Biochemist: How does a binder grip a helical surface where tyrosines and leucines lie among charged side chains? The target is a DUF4219 domain-containing protein from Araneus ventricosus.

Target sequence: MEVNSSIPVLTQNNWNTWKRDMQVLLMHYGCWQFIIKTEPVDPDVGSTYKEKYDFQLRKDRTPTLIYTNISSELKSLISDTTDGAVAWKILKNHFEAMTREHG

Starting minibinder, 92 residues: MDIERILKEFIKEVKRYIKRIKKKLEKTTDELDRAELKVIIRILEEIVKKYEKFKEEFIRFFLPGGEDHDEIPKPIEDLMDFVEYAMEKFLQ

In silico complex, binder last:
């Protein structure tokens, strides 16, 4: 399956499919490093303003891509976060804790 | 070449671009487009704040040899290149 610029919206019933599709989308935008958080390289002294802009854009796009691709019912779970890894962890814990608790 | 005068004029231009980009943000509804505009505004505002807060240190840092240069110093070129990029991308 080729990378798609849009994916099905996350609902109560499609976490496993949505999780895979969102990972691919985030990789396409160069944003997946902000989920796995093994210390994404922040541009340092000597980087151009364009390089600093590109990094900051990907950092901010990560939570935005997640937020805009979940149903309105689920948006309240992550509405208070501006960090993509935190948003991802909240959703993962929500759906995977539900599976463990209920079956 | 008078780098101090060039920088003053450049910063005035950056301030005008920030105002125009903020107006564009008010009219933009797509969240990915809004995120991009917010990042560009943040970086441009940091450029302006650095200049105004540390004006003499900023100029001294970029003008070690004095006032008569045949070429624009690389850090200043980087600033000007980025602003040109932002103008072409967001203010056409």
């Amino acid at each position: 399956m080729e990378v798609n610029s849009s994916i099905p919206v996350l609902t109560q019933n499609n976490w496993n499919t949505w999780k895979r599709d969102m990972q691919v989308l985030l990789m396409h935008y160069g944003c997946w490093q902000f989920i796995i958080k093994t210390e994404p390289v922040d541009p340092d002294v000597g980087s151009t303003y364009k390089e600093k802009y590109d990094f900051q854009l990907r950092k901010d796009r990560t939570p935005t891509l997640i937020y805009t691709n979940i149903s309105s019912e689920l948006k309240s779970l992550i509405s208070d976060t501006t960090d993509g890894a935190v948003a991802w962890k909240i959703l993962k814990n929500h759906f995977e804790a539900m599976t463990r608790e209920h079956g | 070449m008078d780098i101090e005068r060039i920088l003053k004029e450049f910063i005035k231009e950056v301030k005008r671009y920030i105002k125009r980009i903020k107006k564009k943000l008010e009219k933009t509804t797509d969240e990915l487009d809004r995120a991009e505009l917010k990042v560009i505004i943040r970086i441009l505002e940091e450029i302006v704040k650095k200049y105004e807060k540390f004006k003499e240190e900023f100029i001294r840092f970029f003008l070690p040899g004095g006032e008569d240069h045949d070429e624009i110093p690389k850090p200043i070129e980087d600033l000007m290149d980025f602003v040109e990029y932002a103008m072409e991308k967001f203010l056409q």

Structural biologist: It has to cover the nonpolar groups while accommodating the charges, here using its second and third helices. All the structures and outcomes we discuss are computed, not measured. Substituted residues always belong to the binder, and their contact partners to the target.

Biochemist: Take E31L+K50M+Y85Q. Binder E31 rests on T68, binder K50 grazes Y49, and Y85 lies against target K50 and Y53.

Structural biologist: Predicted affinity decreases sharply, and no reliable pose emerges. Losing the ring at 85 may matter, but the substitutions cannot be separated.

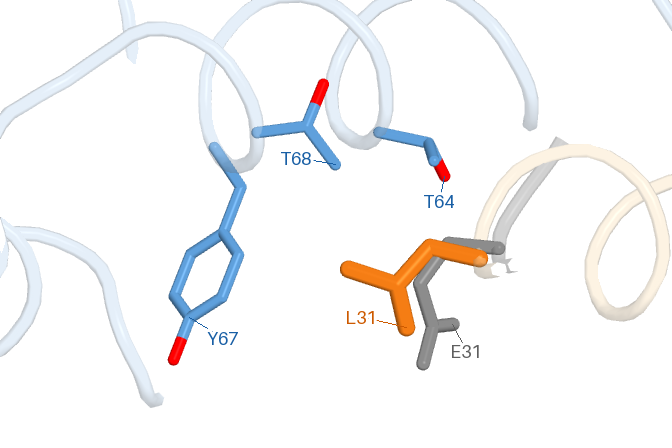
E31L near target T64, Y67 and T68, with the old side chain gray, the new one orange and target residues blue. Dashes in these pictures mark polar contacts in a single prediction; the text follows the consensus of the predictions, so the two can differ.

Biochemist: What about V39I+I43R+L79Q? V39 touches Y53, Q56 and D60, I43 spans Y49 and Y53, and L79 meets Y49.

Structural biologist: That is expected to hurt badly. The binder's placement is uncertain, but polar groups at 43 and 79 probably cover the tyrosine rings poorly.

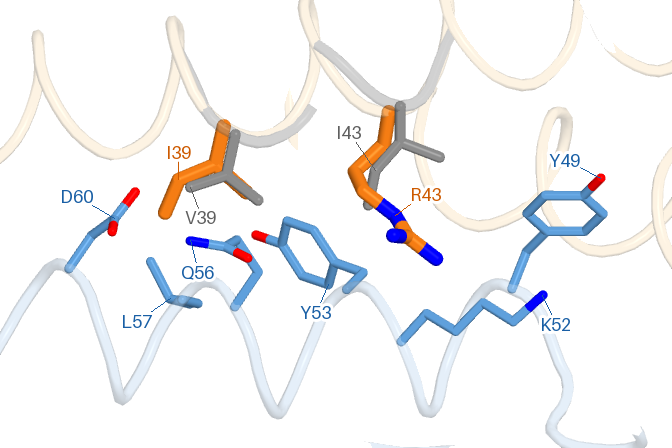
V39I+I43R overlaid on the incumbent's pose, with target Y49, K52, Y53, Q56, L57 and D60.

Biochemist: And A35F+E36L+L79W? A35 brushes T64, L79 meets Y49, and E36 contacts L57, hydrogen-bonds to Y53 and forms a salt bridge with R61.

Structural biologist: It is predicted to be strongly deleterious, with no dependable complex. Leucine cannot make that salt bridge, and the large rings may crowd the interface.

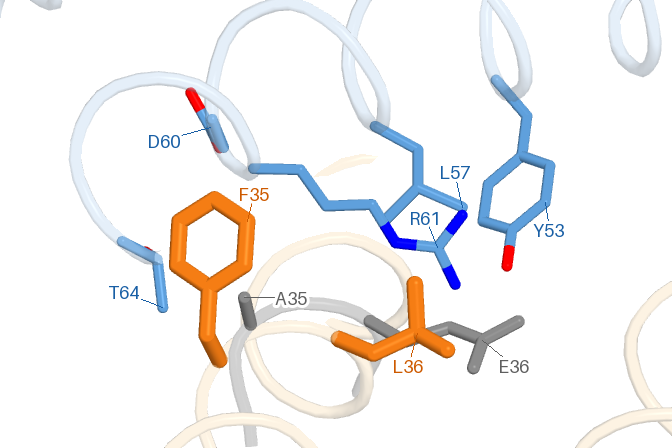
A35F+E36L overlaid on the incumbent's pose, with target Y53, L57, D60, R61 and T64.

Biochemist: E36Q+R42K+I47L changes the partners of target R61, D60 and Y49, respectively. What happens?

Structural biologist: The variant is predicted to diminish binding greatly, and its geometry is unresolved. Glutamine keeps glutamate's shape without its charge, so weaker attraction to R61 is one plausible cause.

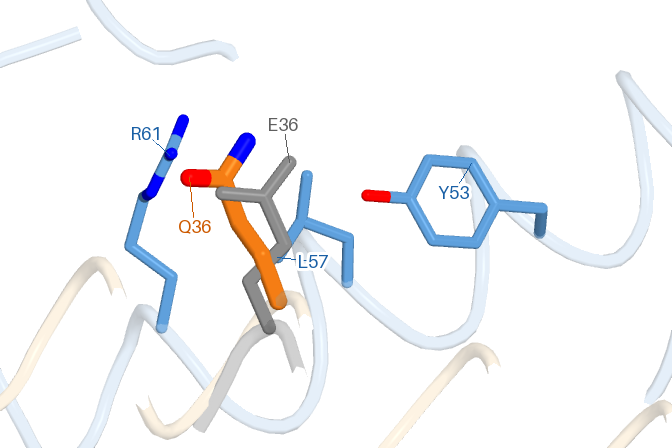
E36Q with target Y53, L57 and R61.

Biochemist: How about E31M+L79Y+Y85F? E31 sits on T68, L79 on Y49, and Y85 on target K50 and Y53.

Structural biologist: Predicted affinity decreases. Tyrosine may fit poorly at 79, although there is no trustworthy pose to check that against.

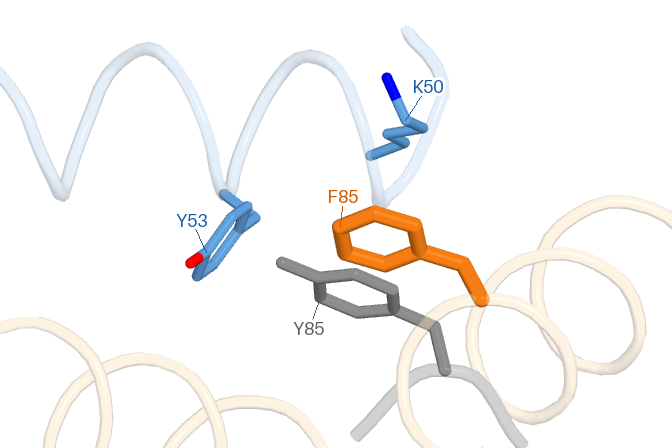
Y85F with target K50 and Y53.

Biochemist: Consider V39L+R42Y+I47V. V39 touches Y53, Q56 and D60, R42 pairs with D60, and I47 leans on Y49.

Structural biologist: It is predicted to be neutral, so the starting design remains the incumbent. L39 trades D60 for L57, Y42 and V47 make no lasting contact, and binder L32 reaches R61. Either the D60 salt bridge matters little or the new packing compensates.

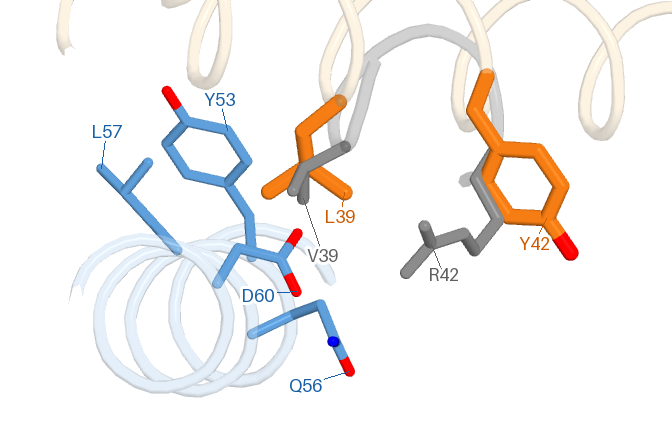
V39L+R42Y with target Y53, Q56, L57 and D60.

Biochemist: What of E9K+E31V+Y85W? E9, in the first helix, has no stable partner, E31 touches T68, and Y85 touches target K50 and Y53.

Structural biologist: Predicted affinity hardly moves, and the incumbent stays. V31 and W85 keep those partners, while binder L32 loses T64 and E36 loses Y53. Position 85 seems to have room for a larger ring.

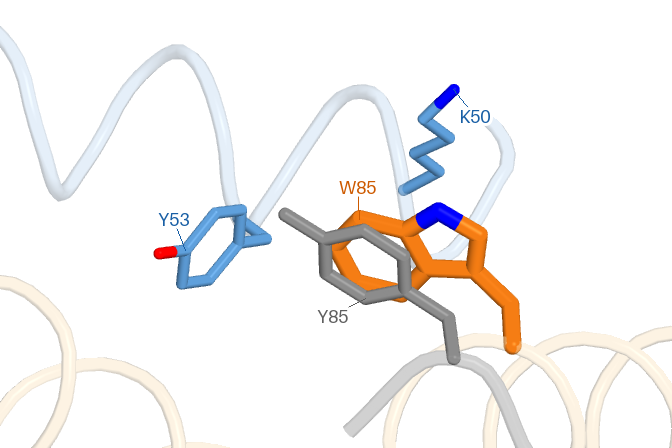
Y85W with target K50 and Y53.

Biochemist: And E31V+I43L+L63I? E31 meets T68, I43 spans Y49 and Y53, and loop residue L63 has no regular contact.

Structural biologist: This is expected to hurt, and the binding mode is unclear. E31V also appears in a neutral variant, so suspicion falls on I43L, whose shifted branch may suit the tyrosines less well.

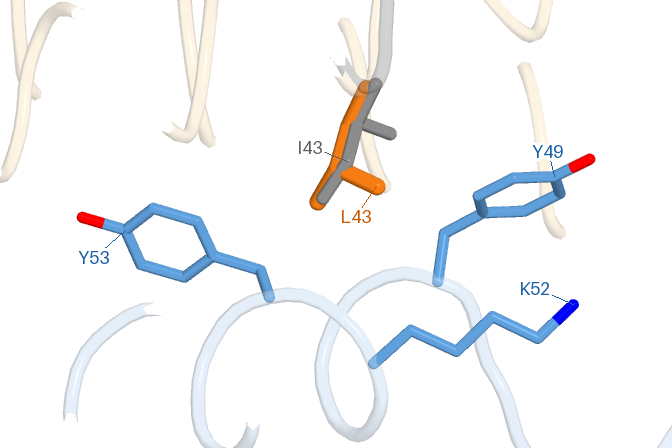
I43L with target Y49, K52 and Y53.

Biochemist: In I43E+I47L+L79Y, all the original residues touch Y49, and I43 also touches Y53. How does it fare?

Structural biologist: Predicted affinity decreases steeply, leaving no credible pose. Burying a carboxylate against aromatic rings is probably costly, though both other substitutions also occur in earlier losing variants.

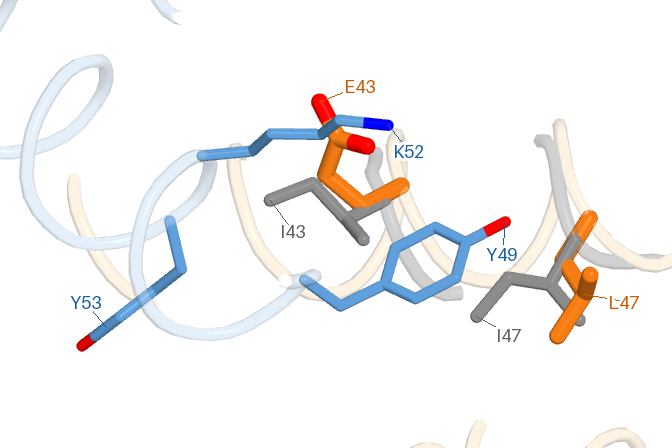
I43E+I47L overlaid on the incumbent's pose, with target Y49, K52 and Y53.

Biochemist: What about R42H+I47L+L79F? R42 pairs with D60, while I47 and L79 contact Y49.

Structural biologist: It is predicted to be highly deleterious. The contacts cannot be read reliably, but reshaping both aliphatic side chains may spoil the fit around Y49.

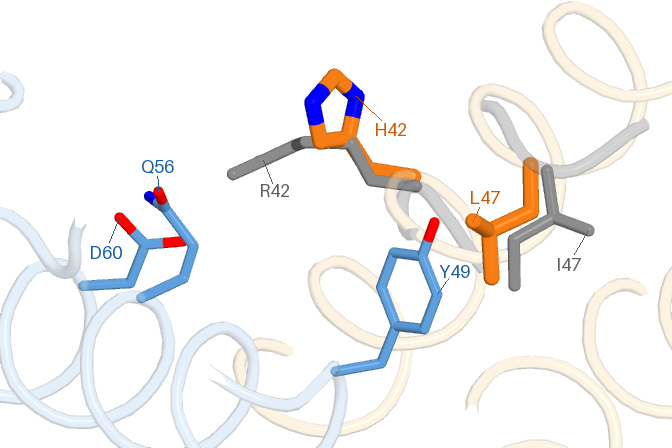
R42H+I47L with target Y49, Q56 and D60.

Biochemist: And E31H+K50R+F82W? E31 rests on T68, binder K50 skims Y49, and F82 sits among target Y49, K50 and Y53.

Structural biologist: That is predicted to diminish binding severely, with no settled arrangement. Tryptophan may be too large for the space that phenylalanine fills.

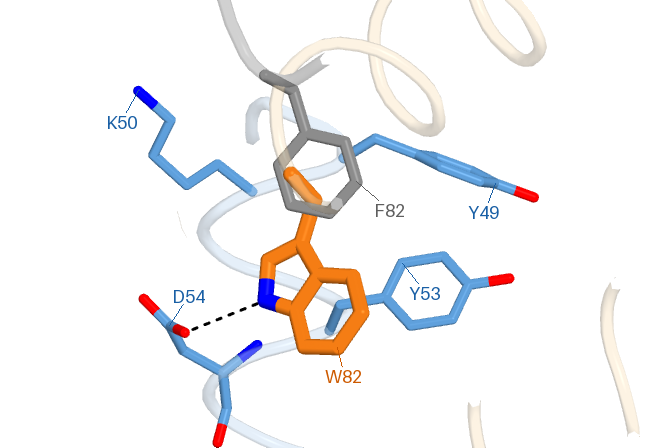
F82W with target Y49, K50, Y53 and D54.

Biochemist: Take A35V+L79M+Y85F. A35 brushes T64, L79 meets Y49, and Y85 lies against target K50 and Y53.

Structural biologist: It is predicted to boost binding greatly and becomes the incumbent. V35 packs against D60, R61 and T64, M79 and F85 retain the old partners, and binder E36 loses Y53. Valine plausibly fills space that alanine leaves empty, while flexible methionine may adapt to Y49, but no substitution can be credited alone.

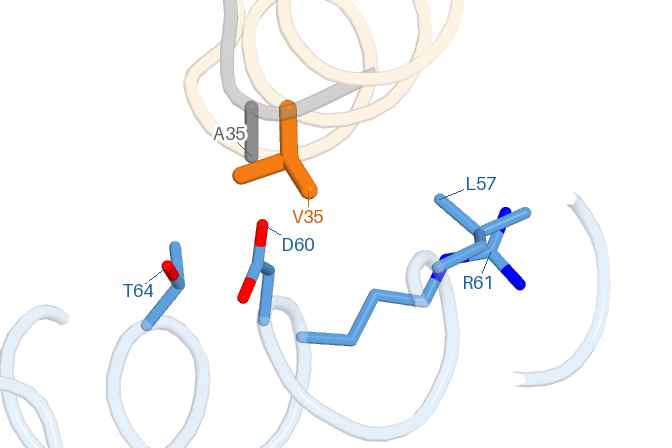
A35V with target L57, D60, R61 and T64.

Biochemist: On that background, what does E31D+V39L+I47D do? E31 touches T68, V39 covers Y53, Q56, L57 and D60, and I47 meets Y49.

Structural biologist: It is expected to hurt. D31 keeps T68, L39 loses D60, and D47 hydrogen-bonds to Y49. Binder L32 and E36 gain hydrogen bonds too, but I43 leaves Y49, and binder D78 releases T48 and the Y49 backbone. Disruption around Y49 probably outweighs the gains.

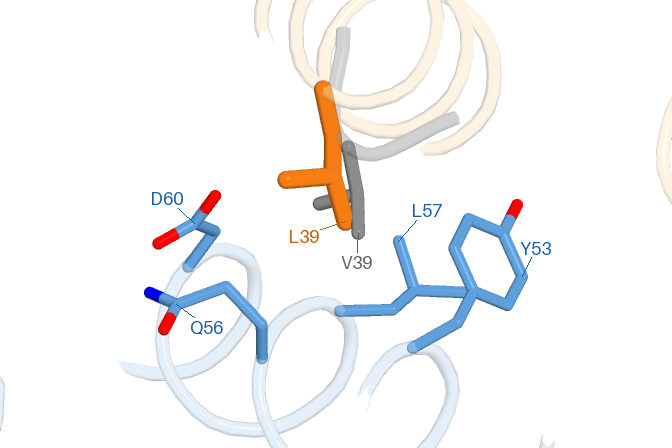
V39L with target Y53, Q56, L57 and D60.

Biochemist: How about R42M+M79D+F82D? R42 now only grazes Q56, M79 touches Y49, and F82 contacts target Y49, K50 and Y53.

Structural biologist: Predicted affinity decreases. M42 settles against Q56 and D79 still meets Y49, but D82 makes only glancing contacts. Binder D78 loses its hold and F85 loses target K50, although binder F90 reaches Y53. Short, charged aspartates seem poor replacements for this nonpolar cover.

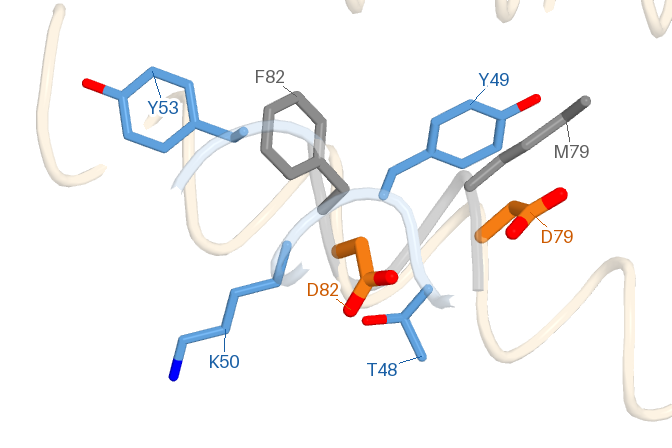
M79D+F82D with target T48, Y49, K50 and Y53.

Biochemist: And I40V+R42Q+F85W? I40 rests on Y53, R42 grazes Q56, and F85 lies against target K50 and Y53.

Structural biologist: This is predicted to be beneficial and becomes the incumbent. V40 and W85 keep the same partners, while Q42 skims Q56 and D60. The broader ring may cover more surface, but these nearly unchanged contacts do not explain the gain.

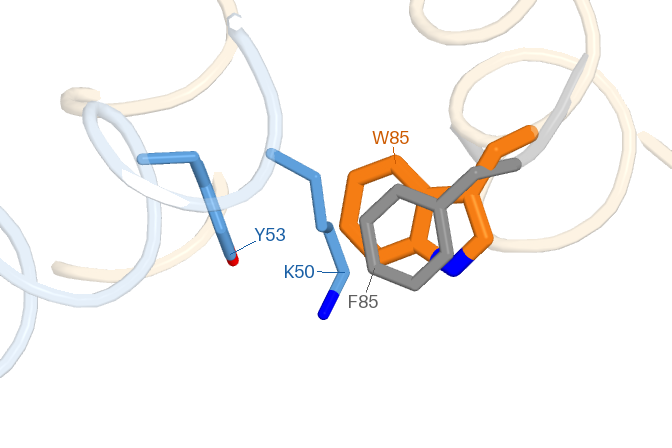
F85W with target K50 and Y53.

Biochemist: What about E31H+L32M+E46Y? E31 touches T68, L32 touches T64 and L65, and E46 has no stable partner.

Structural biologist: Predicted affinity is essentially unchanged, so the incumbent stays. H31 keeps T68, M32 adds R61, and Y46 reaches Y49, while binder Q42 packs against Q56 and I43 against K52. Extra contacts evidently need not improve the prediction.

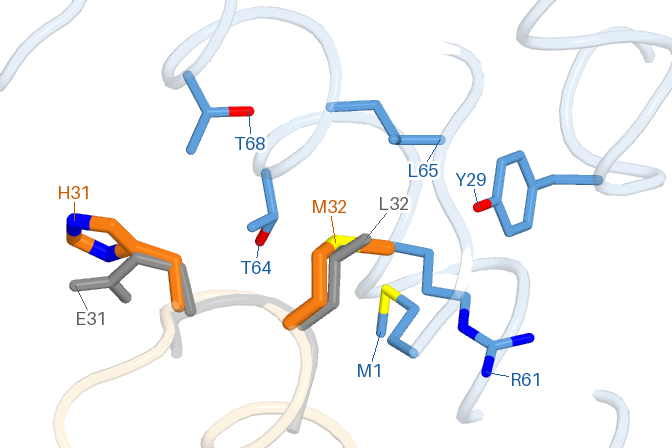
E31H+L32M with target Y29, R61, T64, L65 and T68.

Biochemist: Which design is best overall?

Structural biologist: The one carrying A35V+I40V+R42Q+L79M+Y85W, with a confidently modelled interface and far higher predicted affinity than the start.

Final sequence: MDIERILKEFIKEVKRYIKRIKKKLEKTTDELDRVELKVVIQILEEIVKKYEKFKEEFIRFFLPGGEDHDEIPKPIEDMMDFVEWAMEKFLQ

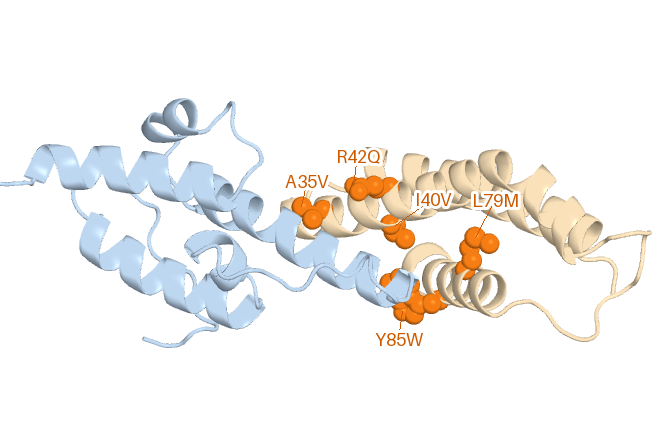
The final complex, with the target pale blue, the binder pale orange and side chains that differ from the start as orange spheres.

Biochemist: So what does this target want from a binder?

Structural biologist: The predictions favor closely fitted nonpolar cover for target Y49 and Y53: binder V39, V40, I43 and I47 on one helix, with M79, F82 and an aromatic residue at 85 on the other. They also favor valine at 35 against T64, a negative charge at 36 for R61, and D78 hydrogen-bonded to the Y49 backbone. Binder positions 31 and 42 appear more tolerant.

They disfavor charges at 43, 47, 79 or 82, aromatic rings at 79 and tryptophan at 82. Even leucine at 43 or 47 appears only in losing variants. Because the substitutions come in groups, each of these preferences remains an inference.